Side-chain substitutions in a minibinder against a Halomonas protein

The binder covers a largely helical surface on a putative DNA-binding domain-containing protein from Halomonas. Hydrophobic and charged side chains mingle there, and a loop runs alongside. The binder, 94 residues long, meets this surface mainly with its first and fourth helices.

Target sequence: MSQLANWQKRFIDAIQQPGDAATDLGQRSGLDVYRNNIRTSLIEALAEAYPHTRQLLGERFFSGLANAYVQQTPPTDPRLNRYGANLAEQLDSLPSLNRYRFVADICRLERARLEVSHADEASALTVEQLATIDIESRHVAPVPASRCIHCRYDVEALWQSLEQGAPAAGLGDSGAGYWLAVRHHDRVRLTRLDGTAARLYRALDSESAFGDIFENLLTELDSTQVLGMALGNLIALGALRDATALSNDH

Starting binder sequence: MQFSIVVTFALLDLAFEVYEFVKDEKDDEQAEEVEKIMGKADDDGADEVSLDDLKALKRILNSNKGSKKEEKRQDILEALDEFIQFFDGDDDDD

Folding the sequences together gives this model.
Amino acid sequence: MSQLANWQKRFIDAIQQPGDAATDLGQRSGLDVYRNNIRTSLIEALAEAYPHTRQLLGERFFSGLANAYVQQTPPTDPRLNRYGANLAEQLDSLPSLNRYRFVADICRLERARLEVSHADEASALTVEQLATIDIESRHVAPVPASRCIHCRYDVEALWQSLEQGAPAAGLGDSGAGYWLAVRHHDRVRLTRLDGTAARLYRALDSESAFGDIFENLLTELDSTQVLGMALGNLIALGALRDATALSNDH
Amino acid sequence: MQFSIVVTFALLDLAFEVYEFVKDEKDDEQAEEVEKIMGKADDDGADEVSLDDLKALKRILNSNKGSKKEEKRQDILEALDEFIQFFDGDDDDD
């Protein structure tokens, strides 16, 4: 409680300091208030986008990070939910956090969740459709409301503790891995992917027939069964769509 | 109490590096000063470490320019300057 209240007070004091404002100049005071409101809106957008990153860094450090980000990165899109997309990359560059790079993984998961929640709708392939369609002839692509995220650390327990409002858990020992963020049945889900499912997801290309993509992956993988299970898993998660625009004879 | 465990540990790591640096320089008085600042962070979290405390760490590092471990001193200083910048925040924007 006192951390948040102290941060808010310091922020307000820095932006709208009584007695330091040039209120006698009127015009300058109005312009300064307008500029402060824009800056405040951008900082608030970062805070709304990254609650778990903010919890891990604390309000004081996060406020400093957000302010530095706003100073270096002008908005390029009027939609504030798009602002701050590369904050994880800035986190990776901070000397003060050189032993805590897993914070950027959490930040990437939060960004992916936000993007997935605002992405366009598309009809996902179903397990029932997989059983009845000639998928080899279709053009298969990820749904717009999905993202595949590489994490350098096993952040699963940490992510779950942050989601539950529990004390932050430590890192697991599974190492680097891929995650899927997907909106399916109006719910955003983040889950770890096994390596084969991640490889398949990342190989999808709506300009190629799925059969060609599958056969190409088989030249480097051990098993049709393992790759087929990866396909089924991605479809069950609602991550894939039929992107076939018009049939071609080939 | 959901405070910043990551930043508290990062600050403790940094303060410990300053402590080890000044112990290598045989300055027990500076080492005690660093240890007092470490105690604040360890007991109460990084948010209870003042800008004056961080600037004191910086003065300690600056008083040891030309050390045999100059590269290490510069690495510590780089991280410390970032803490000072972010903890100073918008306080000085006026």

All structures and all shifts in binding described here come from computation, and none has been checked by experiment. Each design alters the working design, the best binder so far, which at first is the starting sequence.

The first design changes binder Phe83 to Leu in helix 4, where the ring rests on target Phe61 and Ser96. Predicted affinity decreases, and the starting sequence stays. Leucine reaches the same partners, but its smaller side chain probably fills the space less well.

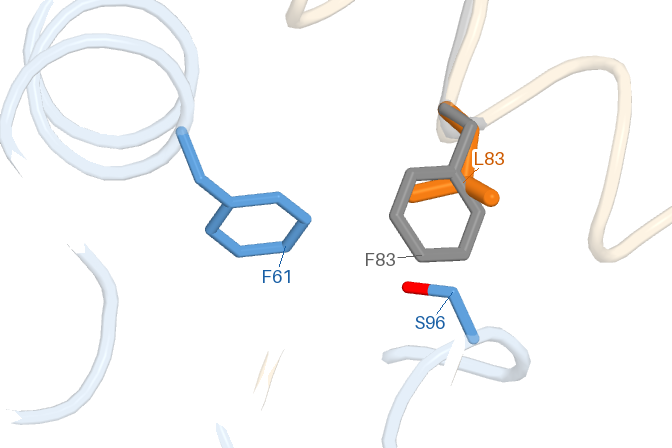
Phe83 to Leu beside target Phe61 and Ser96, with the old side chain gray, the new one orange and target residues blue. The close-ups each come from a single predicted structure, whose polar contacts are dashed; the text counts only contacts that most of the models share.

Next come Glu17 to Asp, Glu82 to Val and Gly89 to Phe. Glu17 in helix 1 forms a salt bridge with target Arg99. In helix 4, Glu82 lies against target Leu94 and hydrogen bonds to Ser96, while Gly89 grazes target Asn67. Predicted binding is stronger, and this becomes the working design. Asp17 keeps the salt bridge, Val82 trades the hydrogen bonds for added packing on target Phe61 and Pro95, and Phe89 spreads over target Ile43, Ser63, Gly64 and Asn67. Greater nonpolar burial may explain the gain, though the three substitutions are not separated here.

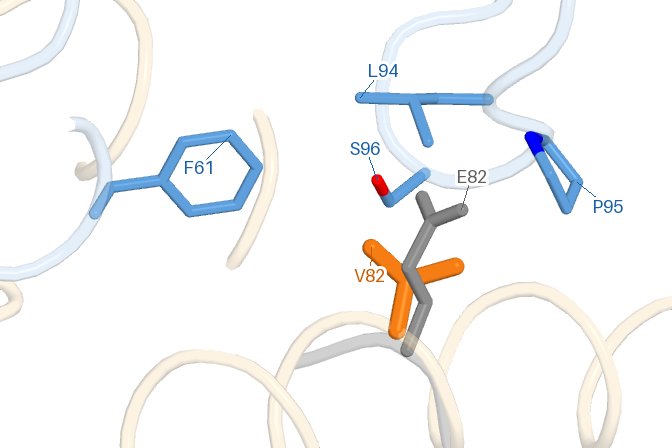
Glu82 to Val with target Phe61, Leu94, Pro95 and Ser96.

Binder Asp90, in helix 4, lies against target Arg60. With Asp90 to Tyr, computed binding goes up, and the substitution is carried forward. Tyrosine covers target Glu59, Arg60 and Ser63, and the binder's Ala46 backbone gains a hydrogen bond to Arg60. A broad ring with a polar tip likely suits this polar edge better than a short acid does.

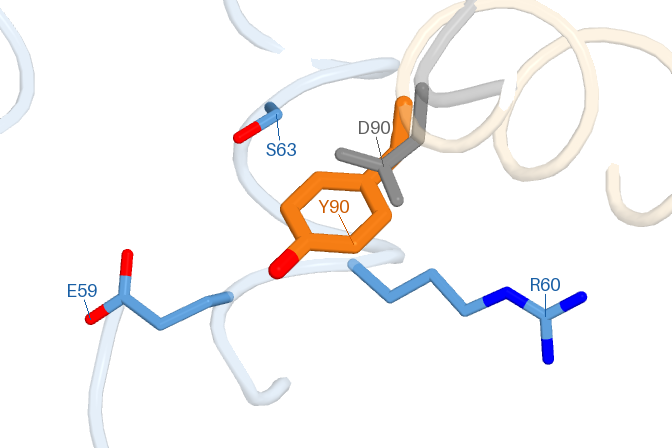
Asp90 to Tyr with target Glu59, Arg60 and Ser63.

Another design combines Gln2 to Asn, Asp44 to Glu and Phe86 to Leu. The first two have no steady target contact, while Phe86 in helix 4 sits among target Phe61, Gly64, Leu65, Ala68 and Leu94. Predicted affinity decreases sharply, and the design is dropped. Asn2 just brushes target Glu59, Glu44 remains out of contact, and Leu86 falls short of Ala68 and Leu94. An underfilled hydrophobic patch is the likeliest cause, although this combination cannot establish it.

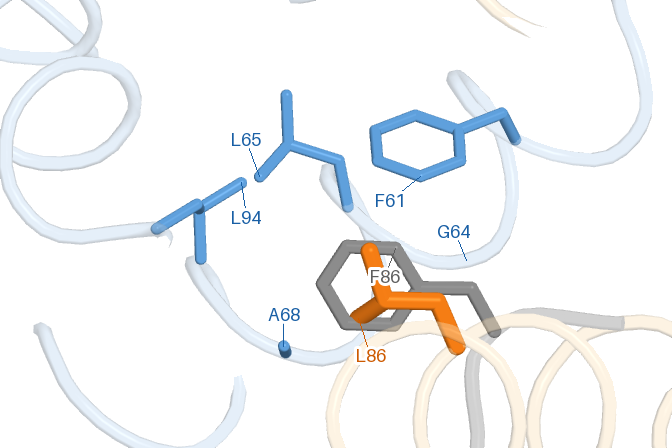
Phe86 to Leu with target Phe61, Gly64, Leu65, Ala68 and Leu94.

Ser4 to Gly, Ile5 to Val, Phe9 to His and Asp94 to Asn follow together. Around the start of helix 1, Ser4 rests on target Leu57, Ile5 grazes target Leu56, and Phe9 meets target Tyr100 through packing and a backbone hydrogen bond. Binder Asp94 has no steady partner. Predicted affinity increases, and all four enter the working design. Gly4 and Val5 form backbone-to-backbone hydrogen bonds with target Gln55 and Leu56 respectively, His9 preserves the Tyr100 contacts, and Asn94 stays free. Glycine's flexibility may let the chain settle closer, but no single substitution can take the credit.

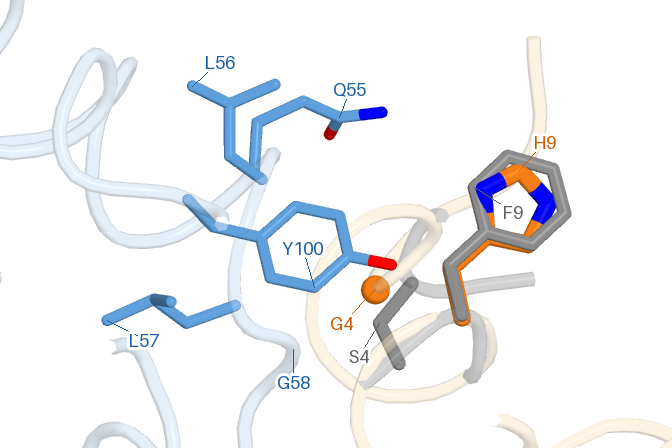
Ser4 to Gly and Phe9 to His with target Gln55, Leu56, Leu57, Gly58 and Tyr100.

The next design joins Phe3 to Glu and Val49 to Ala with Phe86 to Leu, in the hydrophobic patch. Phe3, in a loop, covers target Arg54, Gln55, Gly58 and Glu59, and the Val49 backbone hydrogen bonds to target Arg60. Computed binding goes down, so none is kept. Ala49 retains its bond, while Glu3 leaves Arg54 and bonds to the Glu59 backbone, bringing like charges together. Leu86 again misses target Ala68 and Leu94, which may account for the loss.

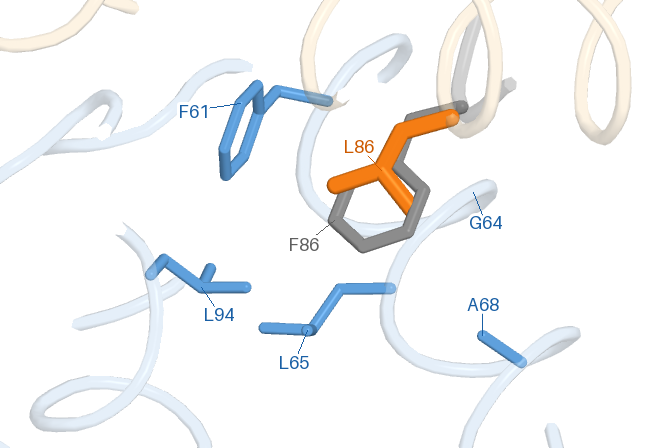
Phe86 to Leu amid target Phe61, Gly64, Leu65, Ala68 and Leu94.

His9 to Trp, Phe86 to Gln and Asp91 to Trp alter the residues facing target Tyr100, the hydrophobic patch and target Arg60, with which Asp91 of helix 4 forms a salt bridge. Predicted binding is much weaker, and the working design stands. Trp9 packs without the backbone hydrogen bond, and Trp91 scarcely reaches Arg60. Gln86 bonds to the target Leu65 backbone but gives up Ala68 and Leu94. Any of these losses could contribute.

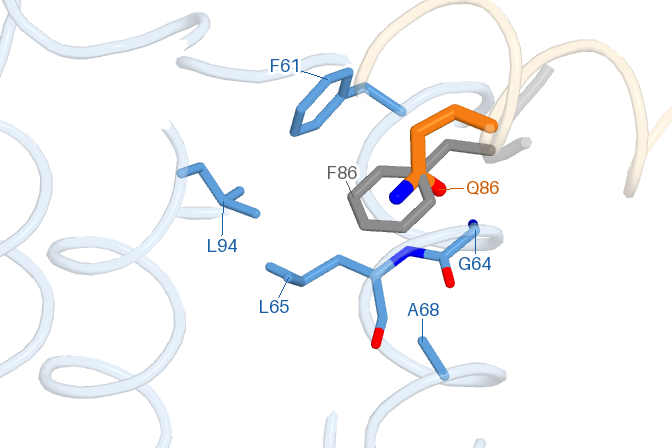
Phe86 to Gln with target Phe61, Gly64, Leu65, Ala68 and Leu94.

Phe86 to Leu is then made alone, replacing the ring that spans target Phe61 to Leu94. Computed binding goes down steeply, and phenylalanine stays. Target Ala68 and Leu94 are again out of reach, and binder Val82 and Phe89 lose target Phe61 and Ile43 respectively. New contacts elsewhere do not compensate. The ring appears both to fill the patch and to position its neighbors.

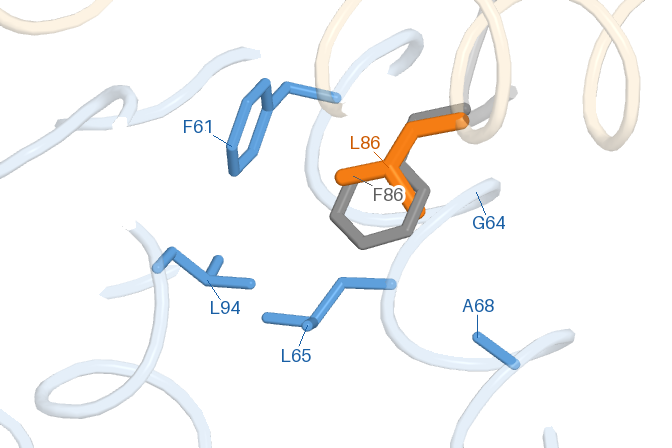
Phe86 to Leu as a single substitution, with target Phe61, Gly64, Leu65, Ala68 and Leu94.

A further design carries Asp47 to Gly, Leu51 to Tyr, Ala79 to Arg and Phe86 to Tyr. Asp47 and Leu51 only skim target Arg60, Ala79 in helix 4 rests on target Pro95 and Ser96, and Phe86 occupies its patch. Predicted affinity decreases, and the set is discarded. Gly47 loses contact, Tyr51 stays marginal, and Tyr86 keeps all of phenylalanine's partners. Arg79 still packs but sits near target Arg99. Charge repulsion or a poorly accommodated hydroxyl at position 86 could be responsible.

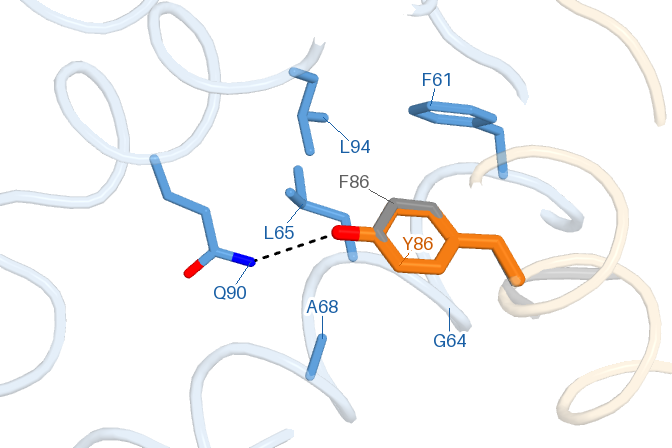
Phe86 to Tyr with target Phe61, Gly64, Leu65, Ala68, Gln90 and Leu94.

Binder Val7, in helix 1, nestles against target Leu57 and Phe61. Val7 to Phe makes predicted binding far weaker and is not retained. The ring touches the same residues, but binder Phe87, Phe89 and Tyr90 lose target Phe61, Gly64 and Ser63 respectively. The extra bulk seems to push helix 4 out of place.

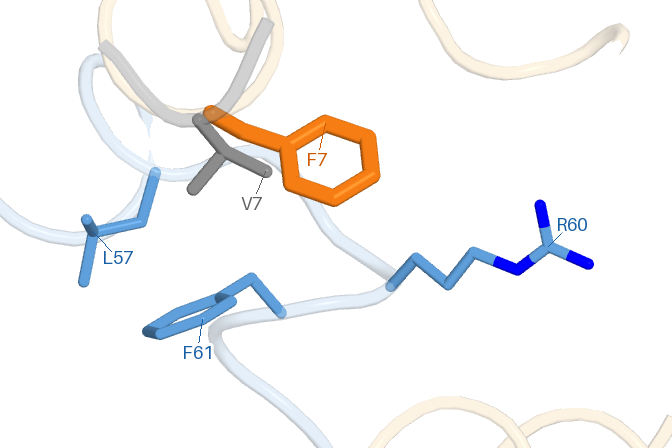
Val7 to Phe with target Leu57, Arg60 and Phe61.

Tyr90 to Phe removes the hydroxyl from the ring lying over target Glu59, Arg60 and Ser63. Computed binding goes down, so tyrosine remains. Phe90 no longer reaches Ser63, and backbone bonds near the binder's N terminus rearrange. The hydroxyl probably improves the fit to this polar edge, though it shows no hydrogen bond of its own.

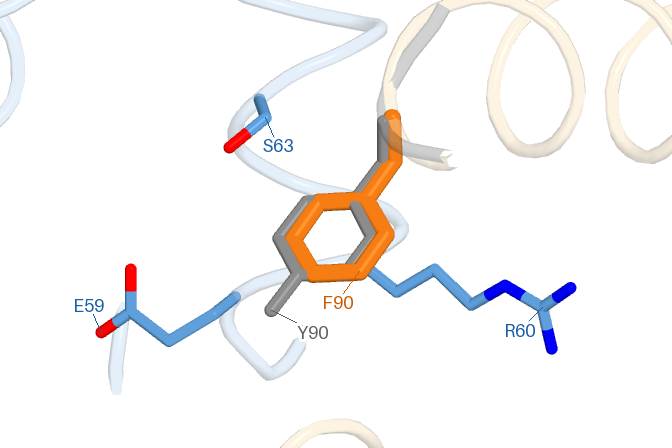
Tyr90 to Phe with target Glu59, Arg60 and Ser63.

Val82 to Glu restores the starting residue where valine now touches target Phe61, Pro95 and Ser96. Predicted affinity is essentially unchanged, and valine is kept. Glutamate regains target Leu94 and its hydrogen bonds to Ser96, apparently an even trade. This hints that the earlier three-substitution gain owed more to Phe89, which is not tested alone.

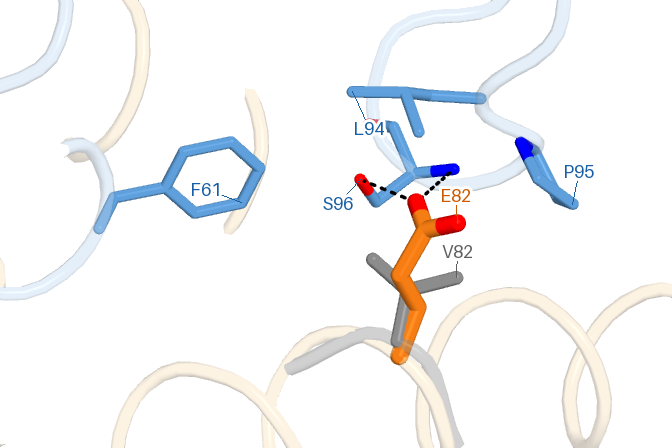
Val82 to Glu with target Phe61, Leu94, Pro95 and Ser96.

Val49 to Ile, Glu78 to Arg and Phe83 to Leu are made together. The Val49 backbone binds target Arg60, Glu78 in helix 4 rests on target Pro95, and Phe83 meets target Phe61 and Ser96. Predicted binding is weaker, and the working design holds. Ile49 and Arg78 keep their contacts, whereas Leu83 loses Ser96. The result fits the decrease seen with Leu83 alone, though the other substitutions may contribute.

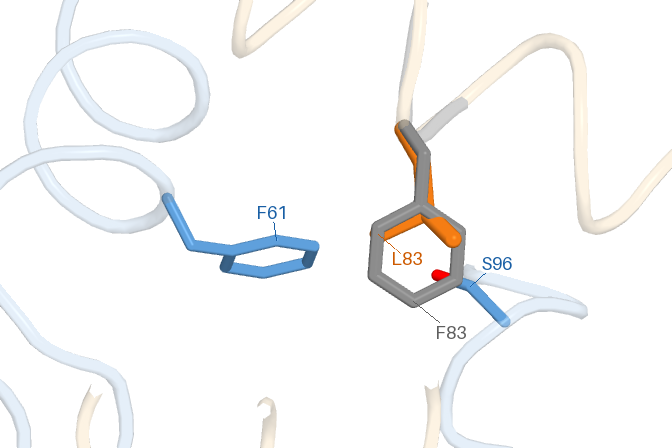
Phe83 to Leu with target Phe61 and Ser96.

Three glutamates come in through Phe3 to Glu, Val5 to Glu and Lys23 to Glu. Phe3 covers target Arg54, Gln55, Gly58 and Glu59, Val5 bonds to target Leu56 through its backbone, and Lys23 has no steady contact. Computed binding stays about level, and the design is not adopted. Glu3 again pairs a backbone bond to Glu59 with nearby like charge, Glu5 preserves the Leu56 bond, and Glu23 stays free. These positions seem tolerant, unless opposing effects cancel.

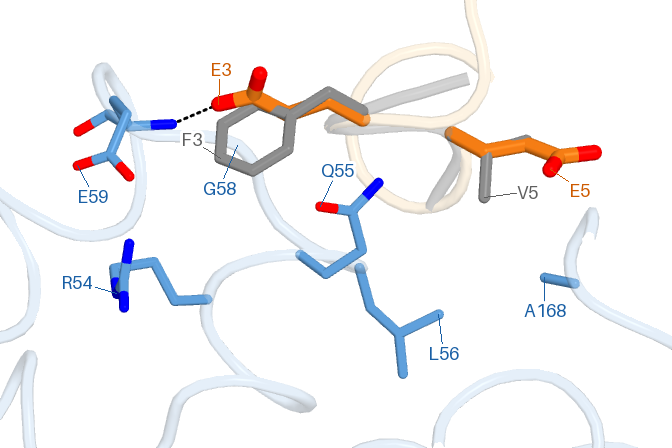
Phe3 to Glu and Val5 to Glu with target Arg54, Gln55, Leu56, Gly58, Glu59 and Ala168.

Phe87 to Gly removes a helix 4 ring that leans on target Arg60 and Phe61. Predicted affinity decreases, and phenylalanine is retained. Glycine hardly touches Arg60, and binder Phe89 and Tyr90 also shed contacts. Lost packing and a more flexible helix are both plausible causes.

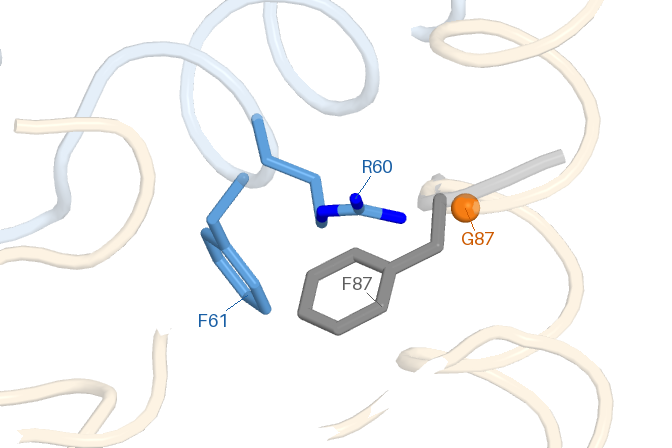
Phe87 to Gly with target Arg60 and Phe61.

The best design overall carries Ser4 to Gly, Ile5 to Val, Phe9 to His, Glu17 to Asp, Glu82 to Val, Gly89 to Phe, Asp90 to Tyr and Asp94 to Asn. Its predicted binding is much stronger than that of the start, and its interface is modelled with confidence.

Final binder sequence: MQFGVVVTHALLDLAFDVYEFVKDEKDDEQAEEVEKIMGKADDDGADEVSLDDLKALKRILNSNKGSKKEEKRQDILEALDVFIQFFDFYDDDN

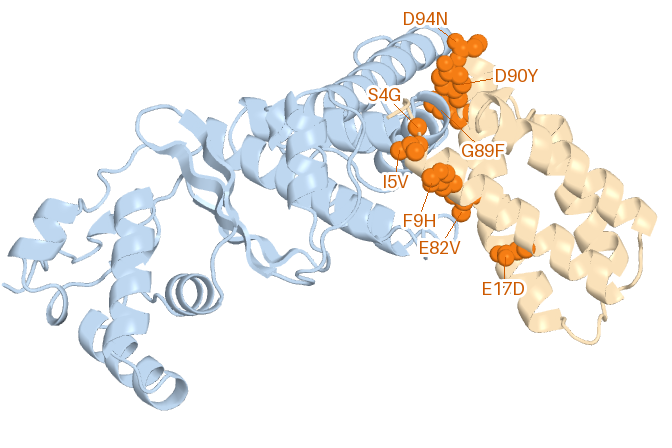
The whole final complex, with the target pale blue, the binder pale orange and side chains that differ from the start as orange spheres.

For this target, the predictions favor an aromatic face on binder helix 4, with Phe83, Phe86 and Phe87 gathered around target Phe61 and Phe86 extending to target Ala68 and Leu94. They prefer tyrosine at binder position 90, over target Glu59, Arg60 and Ser63, and a compact hydrophobic residue such as valine at position 7. With less direct support, they favor Phe89, backbone hydrogen bonds from positions 4, 5 and 9 to target Gln55, Leu56 and Tyr100, and an acid at 91 facing target Arg60. Position 82 accepts valine or glutamate, and the side chains at 3 and 5 appear forgiving. The predictions argue against shrinking the helix 4 rings, above all Phe86, and against enlarging Val7 to a ring. More tentatively, they discourage a polar side chain at 86 or a positive charge near target Arg99.